# Designing an antibody against a Listeria DUF2577 family protein

Target, a DUF2577 family protein from Listeria (possibly a single domain of it): MKRQIQQIVMGIMQTSGSADFIPALVVSDTPLRIKIKDNDKLILEDEQLILSETVSEKALASGDSVMLGQLQGGQQFFVIDKIAR

Starting antibody Fv, with VH and VL each numbered sequentially: VH: DVQLQESGPSLVKPSQTLSLTCSVTGDRISSGDWSWIRKFPGNRLEYMGYVFQDGKIGYNPSLKSRISITRDTSKNQYYLDLNSVTTEDTATYYCANTSKGYWGQGTLVTVSA VL: DIVLTQSPATLSVTPGNSVSLSCRASQSVGNYLHWYQQKSHESPRLLIKATSQSLSGIPSRFSGSGSGTDFTLSINSVETEDFGMYFCQQYISSPLTFGGGTKLEIK

Predicted structure:
């Protein structure tokens, strides 16, 4: 799991100009649900989310802002980290 | 003050559908995450499924062929239907908003011939 | 499914003593673990969220620790109102799962 996620992150970073970094909001923490921007219809959960090791250890909470990396195919998002505020 | 109250039959026969209602006061079910959880004899808890504030529904895969969760925002209620029950479905059923820590009192449903 | 194993199944304690309850996950859950208390004839109550986060209205004698696969709920100076069932719950992945519980009883 960890190695696979690391490979995905490296792929995103190496394909500059094709990857999207998307600000998002945690709208539920039990279970984890994340809303992209102000798009109420695009709420991500479950297998759509791949958590970084950092986010896995931080335990996201409702109201947190996060940065997502959108994976190829558009159906999965890597949750990179909280956005500091 | 938020309160959740389960209502429905306490006895259901095998092969029938178990139907429960959760009535919510003090909060709107159009906000947050509203779940059904059951506790079997022997204290095992099982998360059954949810309806989220936008109406999106999710189910525990172990129940997906038999479970239906719906809501009526005008009544501030959400519902559980569990089809084709067996005696193994005997449990105390709770409605809950686990993100906010709200649980109903629970209702014991016995499945017996 | 992530299996949470709680031990011991039953823990007998004299009020005033301290105890630790264990929860072990079959795979890492990071810090995405809650602890619940359920007294007889009551609904579960959230005690500790996200492994170690304290909650308003919960006595400070309850604390949580751990990460990954091994988690502990600690109760310092157990009081008579603390007896009942204690459950851990992971929320890192679907389906959400609960541990089998530890019964805390007065010796």
């Amino acid at each position: 799991m960890k190695r696979q996620i690391q490979q995905i992150v490296m792929g995103i970073m190496q394909t500059s100009g094709s990857a999207d970094f998307i600000p998002a909001l945690v709208v539920s923490d039990t279970p984890l649900r994340i809303k992209i921007k102000d798009n109420d219809k695009l709420i991500l959960e479950d297998e759509q989310l791949i958590l970084s090791e950092t986010v896995s250890e931080k335990a996201l909470a409702s109201g947190d802002s996060v940065m997502l990396g959108q994976l190829q195919g558009g159906q999965q998002f890597f949750v990179i980290d909280k956005i500091a505020r | 003050d938020v309160q959740l109250q389960e209502s429905g039959p306490s006895l259901v026969k095998p092969s029938q559908t178990l139907s429960l209602t959760c009535s919510v006061t003090g909060d709107r079910i159009s906000s947050g995450d509203w779940s059904w959880i059951r506790k079997f004899p022997g204290n095992r808890l099982e998360y059954m499924g949810y309806v989220f504030q936008d109406g999106k529904i999710g189910y525990n895969p172990s129940l997906k062929s038999r479970i239906s969760i719906t809501r009526d925002t005008s009544k501030n209620q959400y519902y559980l239907d569990l089809n084709s029950v067996t005696t193994e479905d005997t449990a105390t059923y709770y409605c809950a908003n686990t993100s906010k820590g709200y649980w109903g009192q629970g209702t014991l449903v016995t499945v017996s011939a | 499914d992530i299996v949470l194993t709680q031990s011991p199944a039953t823990l007998s304690v004299t009020p005033g003593n301290s105890v630790s309850l264990s929860c072990r996950a079959s795979q890492s859950v990071g810090n995405y673990l809650h602890w619940y208390q359920q007294k007889s004839h009551e609904s579960p109550r959230l005690l500790i969220k996200a492994t170690s986060q304290s909650l308003s209205g919960i006595p400070s004698r309850f604390s949580g620790s751990g990460s990954g696969t091994d988690f502990t709920l600690s109760i310092n100076s157990v009081e008579t109102e603390d007896f009942g069932m204690y459950f851990c719950q992971q929320y890192i992945s679907s389906p959400l799962t609960f541990g089998g519980g530890t019964k805390l009883e007065i010796k």

All structures and outcomes here are computed predictions, and none has been confirmed by experiment.

1. Q: What does VH T98L, in CDR-H3, do to the starting design? A: It gives a predicted gain and becomes the baseline. The threonine hydrogen-bonds to the backbone of target T30, a loop residue, whereas leucine rests against T30 without that bond. Nearby, VH D33 now packs against target R33, and VH S99 gains a hydrogen bond to the backbone of target D29. A snug fit against this loop may be worth more than the threonine's bond.

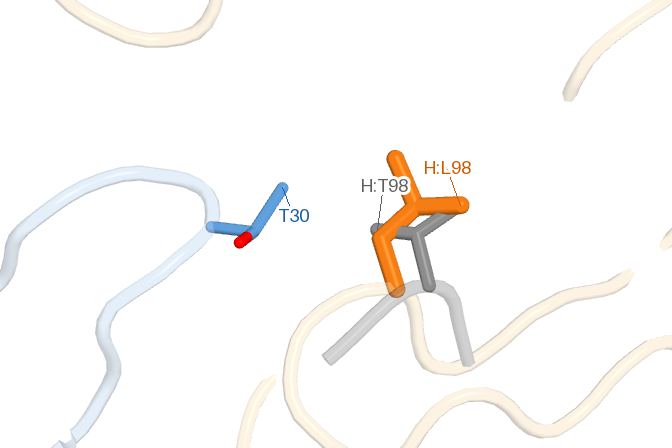
VH T98L beside target T30, with the old side chain in gray, the new one in orange and target residues in blue. Throughout, dashed lines are the polar contacts of just the one model drawn; the text counts only contacts that most of the models share.

2. Q: How does VH K56N, in CDR-H2, compare with the baseline? A: The prediction is essentially unchanged, so the edit is not kept. Lysine forms a salt bridge with target E45, and asparagine replaces it with a hydrogen bond to the same residue. A neutral polar partner seems to serve this loop glutamate about as well as a positive one.

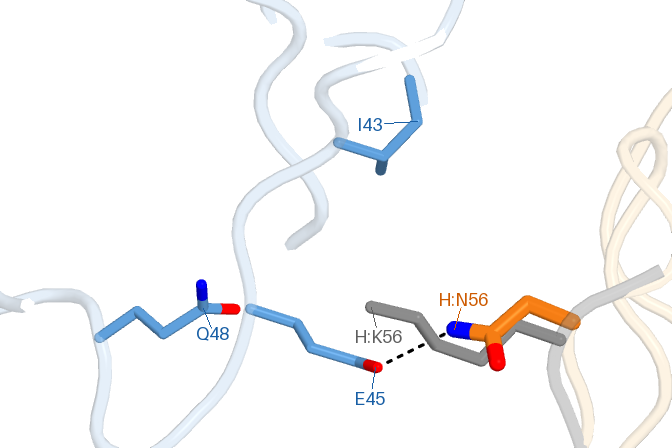
VH K56N with target I43, E45 and Q48.

3. Q: What happens when VH F52L, in CDR-H2, is paired with VL G30S, in CDR-L1? A: The result is a large predicted loss, and both edits are dropped. In the baseline, VH F52 lies across target strand residues V27, R33 and I43, while VL G30 only grazes target S56. The mutant has no reliable modelled placement. Leucine may cover the strands less well than a flat ring, or serine may disturb a loop that needs glycine's flexibility, but the pair cannot tell us which.

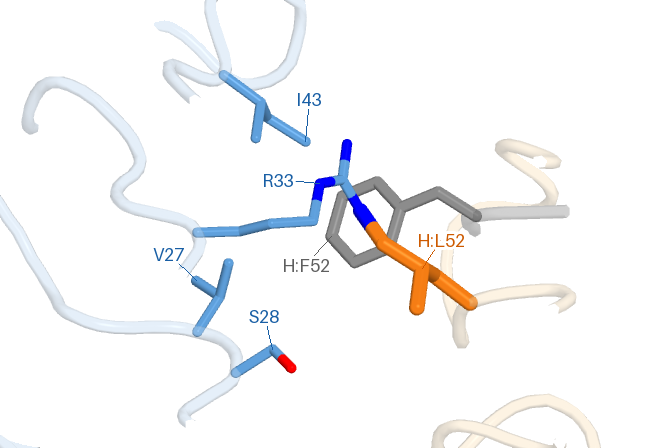
VH F52L with target V27, S28, R33 and I43.

4. Q: What follows from VL Y91N, in CDR-L3? A: A large predicted loss follows, and tyrosine stays. Its ring presses against target D29 and T30, in the same loop that CDR-H3 touches. With asparagine, the antibody has no convincing position on the target, so the new contacts are unknown. The small amide probably cannot replace the broad surface that the ring offers this loop.

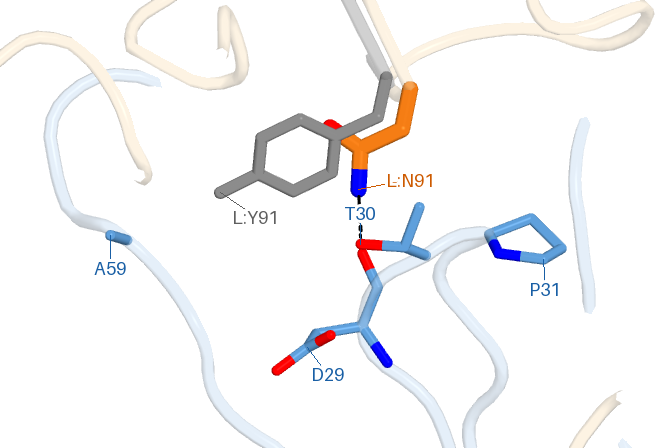
VL Y91N with target D29, T30, P31 and A59.

5. Q: How does the design respond to VH Y50H, in CDR-H2? A: There is no real predicted change, and the baseline stands. Tyrosine packs against target R33 and hydrogen-bonds to target E45. Histidine keeps the packing but makes its hydrogen bond to R33. Both are rings with polar atoms, which may be why either suits this charged patch.

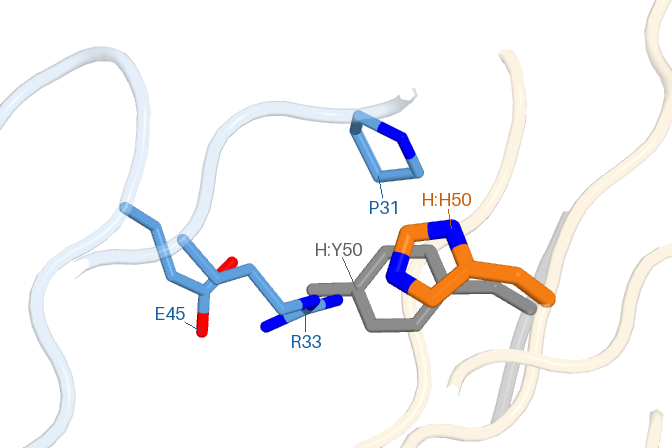
VH Y50H with target P31, R33 and E45.

6. Q: What is the effect of VH L98R, in CDR-H3? A: It brings a large predicted loss and is discarded. Leucine sits against target T30, but the arginine mutant cannot be placed on the target with confidence. Arginine is long and charged, and it may be hard to accommodate where several antibody loops close around one target loop.

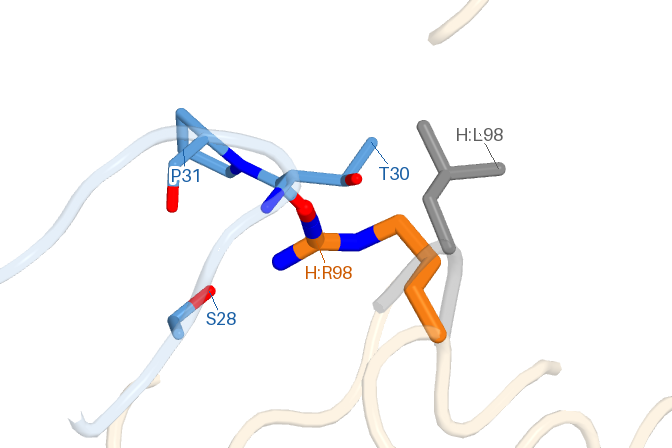
VH L98R with target S28, T30 and P31.

7. Q: How do VH L98Q, in CDR-H3, and VL S94T, in CDR-L3, fare together? A: They produce a predicted gain, and both enter the baseline. VH Q98 lies against target T30, as leucine did. VL S94 makes only slight contact with target D46 in the previous baseline, whereas threonine packs against it and hydrogen-bonds to it through both backbone and side chain. Threonine's extra methyl group may help seat its hydroxyl by the aspartate. The new contacts are at VL 94, but neither edit is tested alone, so the gain belongs to the pair.

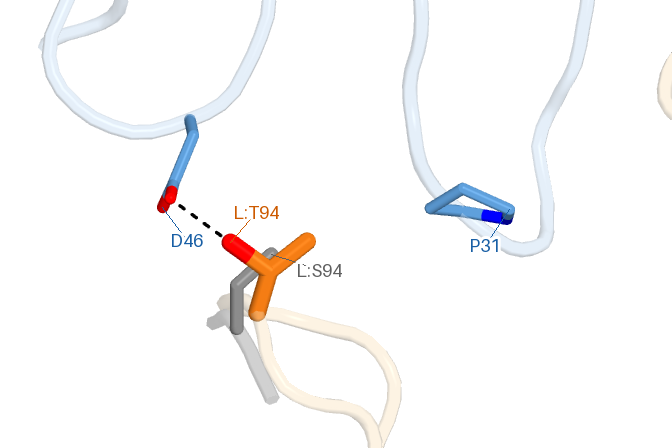
VL S94T with target P31 and D46.

8. Q: What comes of VL N31A, in CDR-L1? A: This is a predicted gain, and the edit is carried forward. Asparagine makes a backbone-to-backbone hydrogen bond with target S56, packs against target E57 and hydrogen-bonds to the E57 backbone, all on a short helix. Alanine keeps the first two contacts and gives up the third. The contacts do not explain the gain, though they suggest that this position can hold the helix without a polar side chain.

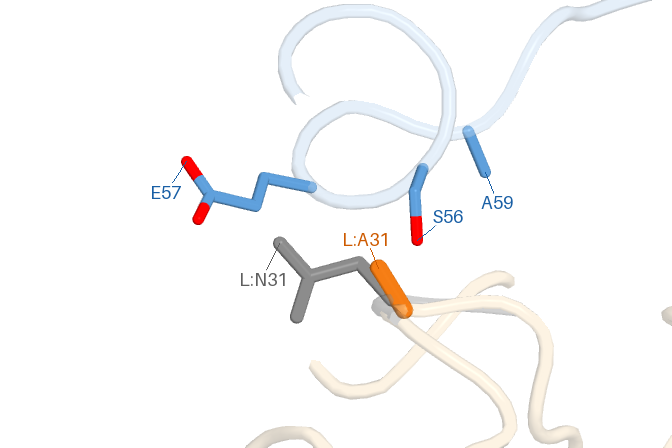
VL N31A with target S56, E57 and A59.

9. Q: Where does VL S93K, in CDR-L3, leave the design? A: It leaves the prediction about level and is not adopted. Serine only brushes target D46, and lysine does the same. A positive charge near an aspartate could form a salt bridge, but none appears in the model. Nearby opposite charges also need the right geometry to pair.

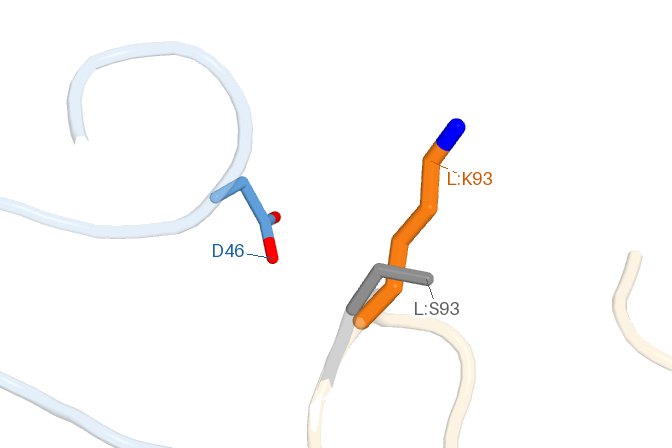
VL S93K with target D46.

10. Q: What does VH S99T, in CDR-H3, do? A: It makes little predicted difference, so serine remains. Serine hydrogen-bonds to target S62 and to both the backbone and side chain of target D29. Threonine keeps the D29 backbone bond, packs against D29 and switches its other bonds to target S28 and the T30 backbone. VH D33 also loses its packing against target P31. This stretch seems to offer a small hydroxyl side chain several comparable sets of partners.

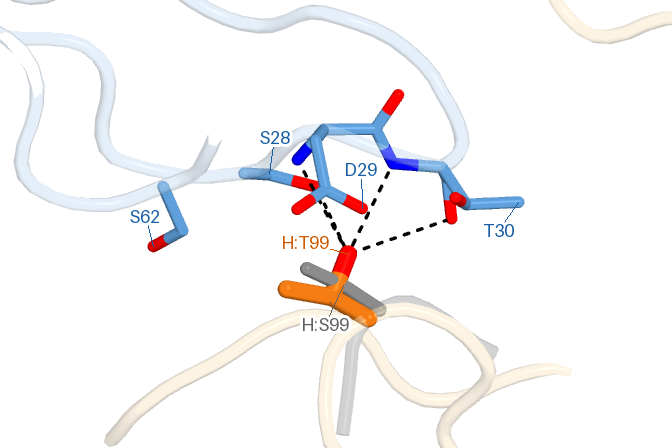
VH S99T with target S28, D29, T30 and S62.

11. Q: What happens when VH D33L, in CDR-H1, is combined with VL S93K? A: The predicted outcome is about even, and neither edit is kept. VH D33 forms a salt bridge with target R33, hydrogen-bonds to target S28 and packs against target P31 and R33. Leucine only packs against S28 and P31, while VL K93 again just skims target D46. Elsewhere, VH Y50 loses its bond to target E45, and VH S99 trades its bond to target S62 for bonds to target S28 and the T30 backbone. The new packing and bonds may offset the lost ones in this mutant.

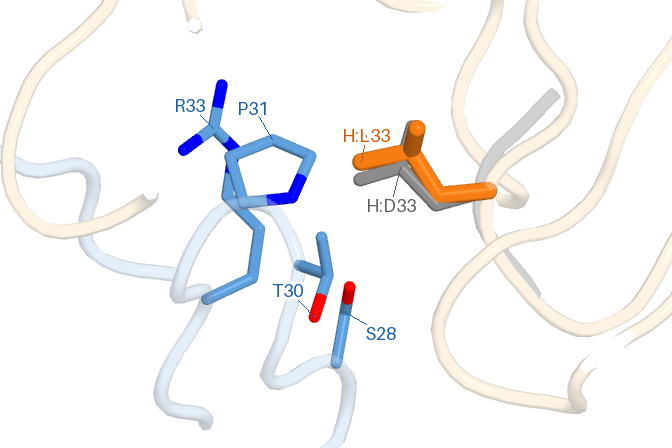
VH D33L with target S28, T30, P31 and R33.

12. Q: And what does VH D33L do by itself? A: It causes a large predicted loss and is set aside. Leucine cannot supply the aspartate's salt bridge to target R33 or its hydrogen bond to target S28, and this time no dependable arrangement of the complex emerges. Mutant 11 lacks those same bonds, however, and its VL K93 hardly meets the target, so the contacts do not explain the difference. The tolerance of leucine seen there is best treated as fragile.

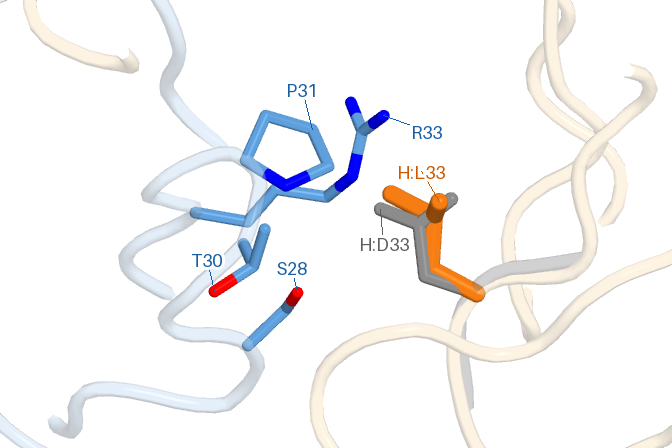
VH D33L laid onto the baseline's pose, with target S28, T30, P31 and R33.

13. Q: How does VL A31S, in CDR-L1, perform alongside VL S93K? A: No appreciable change is predicted, and the baseline is retained. Serine keeps alanine's backbone bond with target S56 and its packing against target E57, and it restores a hydrogen bond to the E57 backbone. VL K93 stays marginal to target D46. VL Y32 gains packing against target L32 and VL T94 against target P31, while VH D33 loses its packing against P31. Since asparagine also bonds to E57, small size may matter more at VL 31 than that bond does.

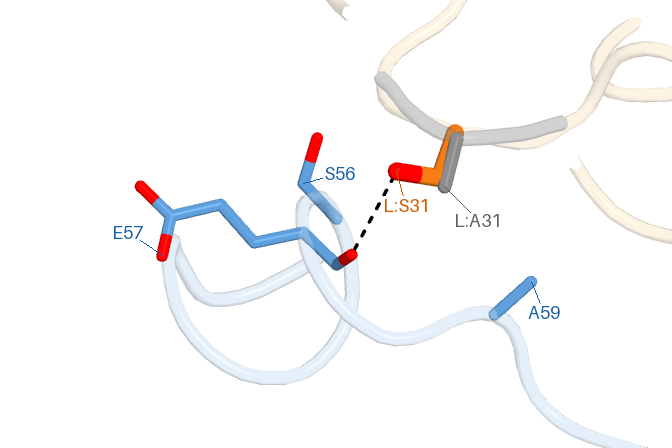
VL A31S with target S56, E57 and A59.

14. Q: What results from VH Y50F, in CDR-H2, together with VL G30S? A: The pair gives a large predicted loss and is left out. In this baseline, VH Y50 hydrogen-bonds to target R33 and E45. Phenylalanine still packs against R33 but, lacking the hydroxyl, makes neither bond. VL S30 presses against target S56, which glycine scarcely reaches, and VL I92 loses its packing against target L51. A need for a polar ring at VH 50 would fit the histidine result. Yet VL G30S also appears in mutant 3, another large predicted loss, so either edit could be responsible.

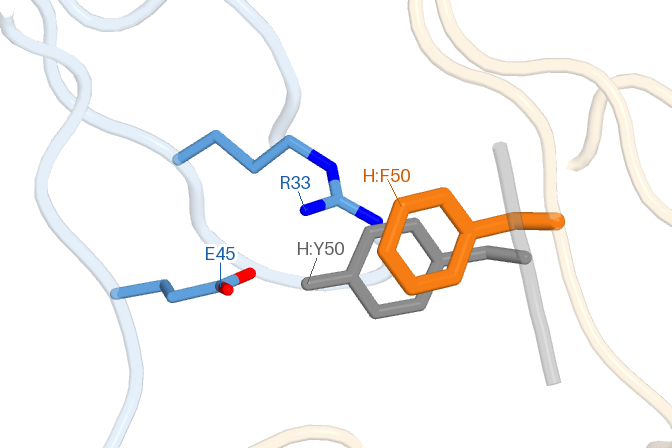
VH Y50F with target R33 and E45.

15. Q: How does VH D33E, in CDR-H1, turn out? A: It is a predicted loss, milder than with leucine alone, and aspartate stays. Glutamate preserves the salt bridge with target R33 and the packing against target P31, but loses the hydrogen bond to target S28 and the packing against R33. Charge alone appears insufficient, and the extra carbon may spoil the fit among these residues.

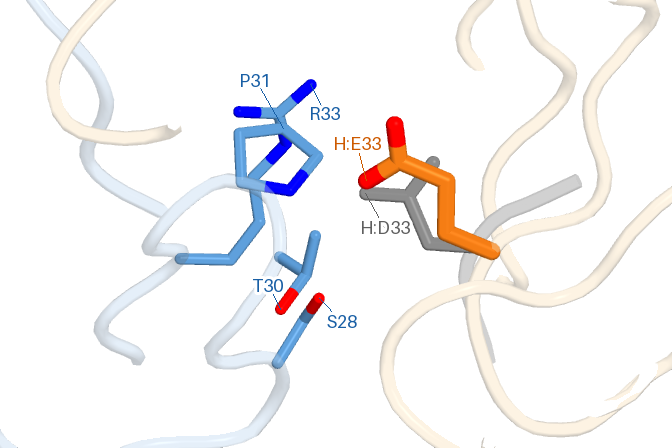
VH D33E with target S28, T30, P31 and R33.

16. Q: What about VH D33Y, in CDR-H1, with VL Q89L, in CDR-L3? A: A large loss is predicted, and neither edit goes forward. In the baseline, VH D33 engages target S28, P31 and R33, while VL Q89 lightly touches target T30. The mutant's position is too uncertain to read contacts from. Tyrosine removes the charge and adds bulk, which could disrupt the site, but the VL edit may also contribute.

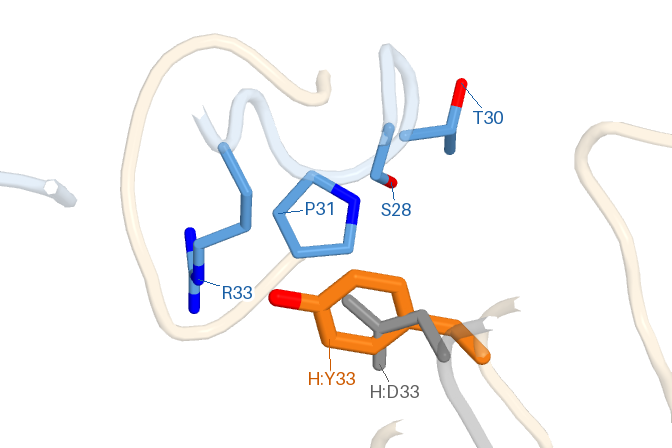
VH D33Y with target S28, T30, P31 and R33.

17. Q: What is the outcome of VH Q53L, in CDR-H2? A: The prediction barely moves, and glutamine is retained. Glutamine has no consistent contact with the target, whereas leucine packs against target I43 on a strand. VH S99 also exchanges its bond to target S62 for bonds to target S28 and the T30 backbone. The added hydrophobic contact may be too peripheral to matter.

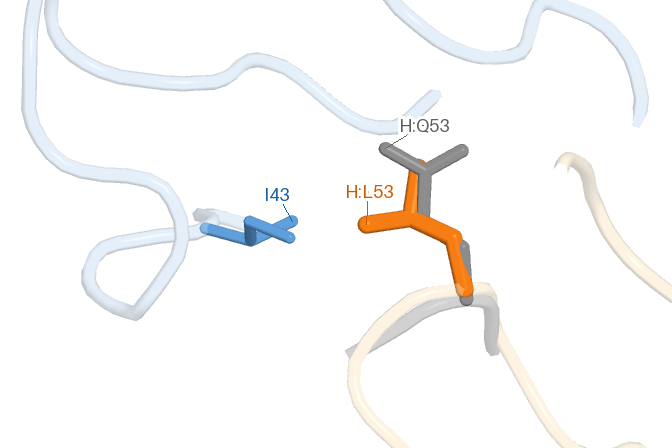
VH Q53L with target I43.

The best design overall is mutant 8, which carries VH T98Q, VL N31A and VL S94T. It shows a large predicted gain over the start, and its modelled interface is of moderate confidence.

Final sequence: VH: DVQLQESGPSLVKPSQTLSLTCSVTGDRISSGDWSWIRKFPGNRLEYMGYVFQDGKIGYNPSLKSRISITRDTSKNQYYLDLNSVTTEDTATYYCANQSKGYWGQGTLVTVSA VL: DIVLTQSPATLSVTPGNSVSLSCRASQSVGAYLHWYQQKSHESPRLLIKATSQSLSGIPSRFSGSGSGTDFTLSINSVETEDFGMYFCQQYISTPLTFGGGTKLEIK

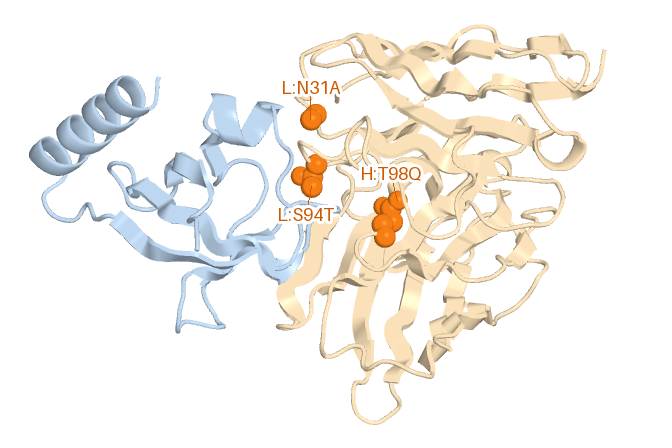
The whole final complex, with the target in pale blue, the antibody in pale orange and the side chains that differ from the start as orange spheres.

What does this target want from a binder? The predictions favor a close fit around its D29–P31 loop, with an aromatic ring at VL 91, a medium-sized uncharged side chain such as glutamine or leucine at VH 98, and a small hydroxyl side chain at VH 99. VL H34, K49 and L96 also hold this loop in the model, though they are untested.

Around target R33, the predictions favor aspartate at VH 33 and a polar ring at VH 50, with VH F52 retained over the neighboring strands. Target E45 accepts either lysine or asparagine at VH 56, and target D46 pairs with threonine at VL 94, adopted together with VH Q98. The target's V55–E57 helix suits a small residue at VL 31, beside the untested VL Y32, which packs against target L51, S56 and A59.

The predictions argue against arginine at VH 98, asparagine at VL 91 and replacing VH D33, even with glutamate. VH F52L, VH Y50F, VL G30S and VL Q89L also call for caution, although each appears only in a paired mutant. Lysine at VL 93 and leucine at VH 53 offer no predicted benefit on their own.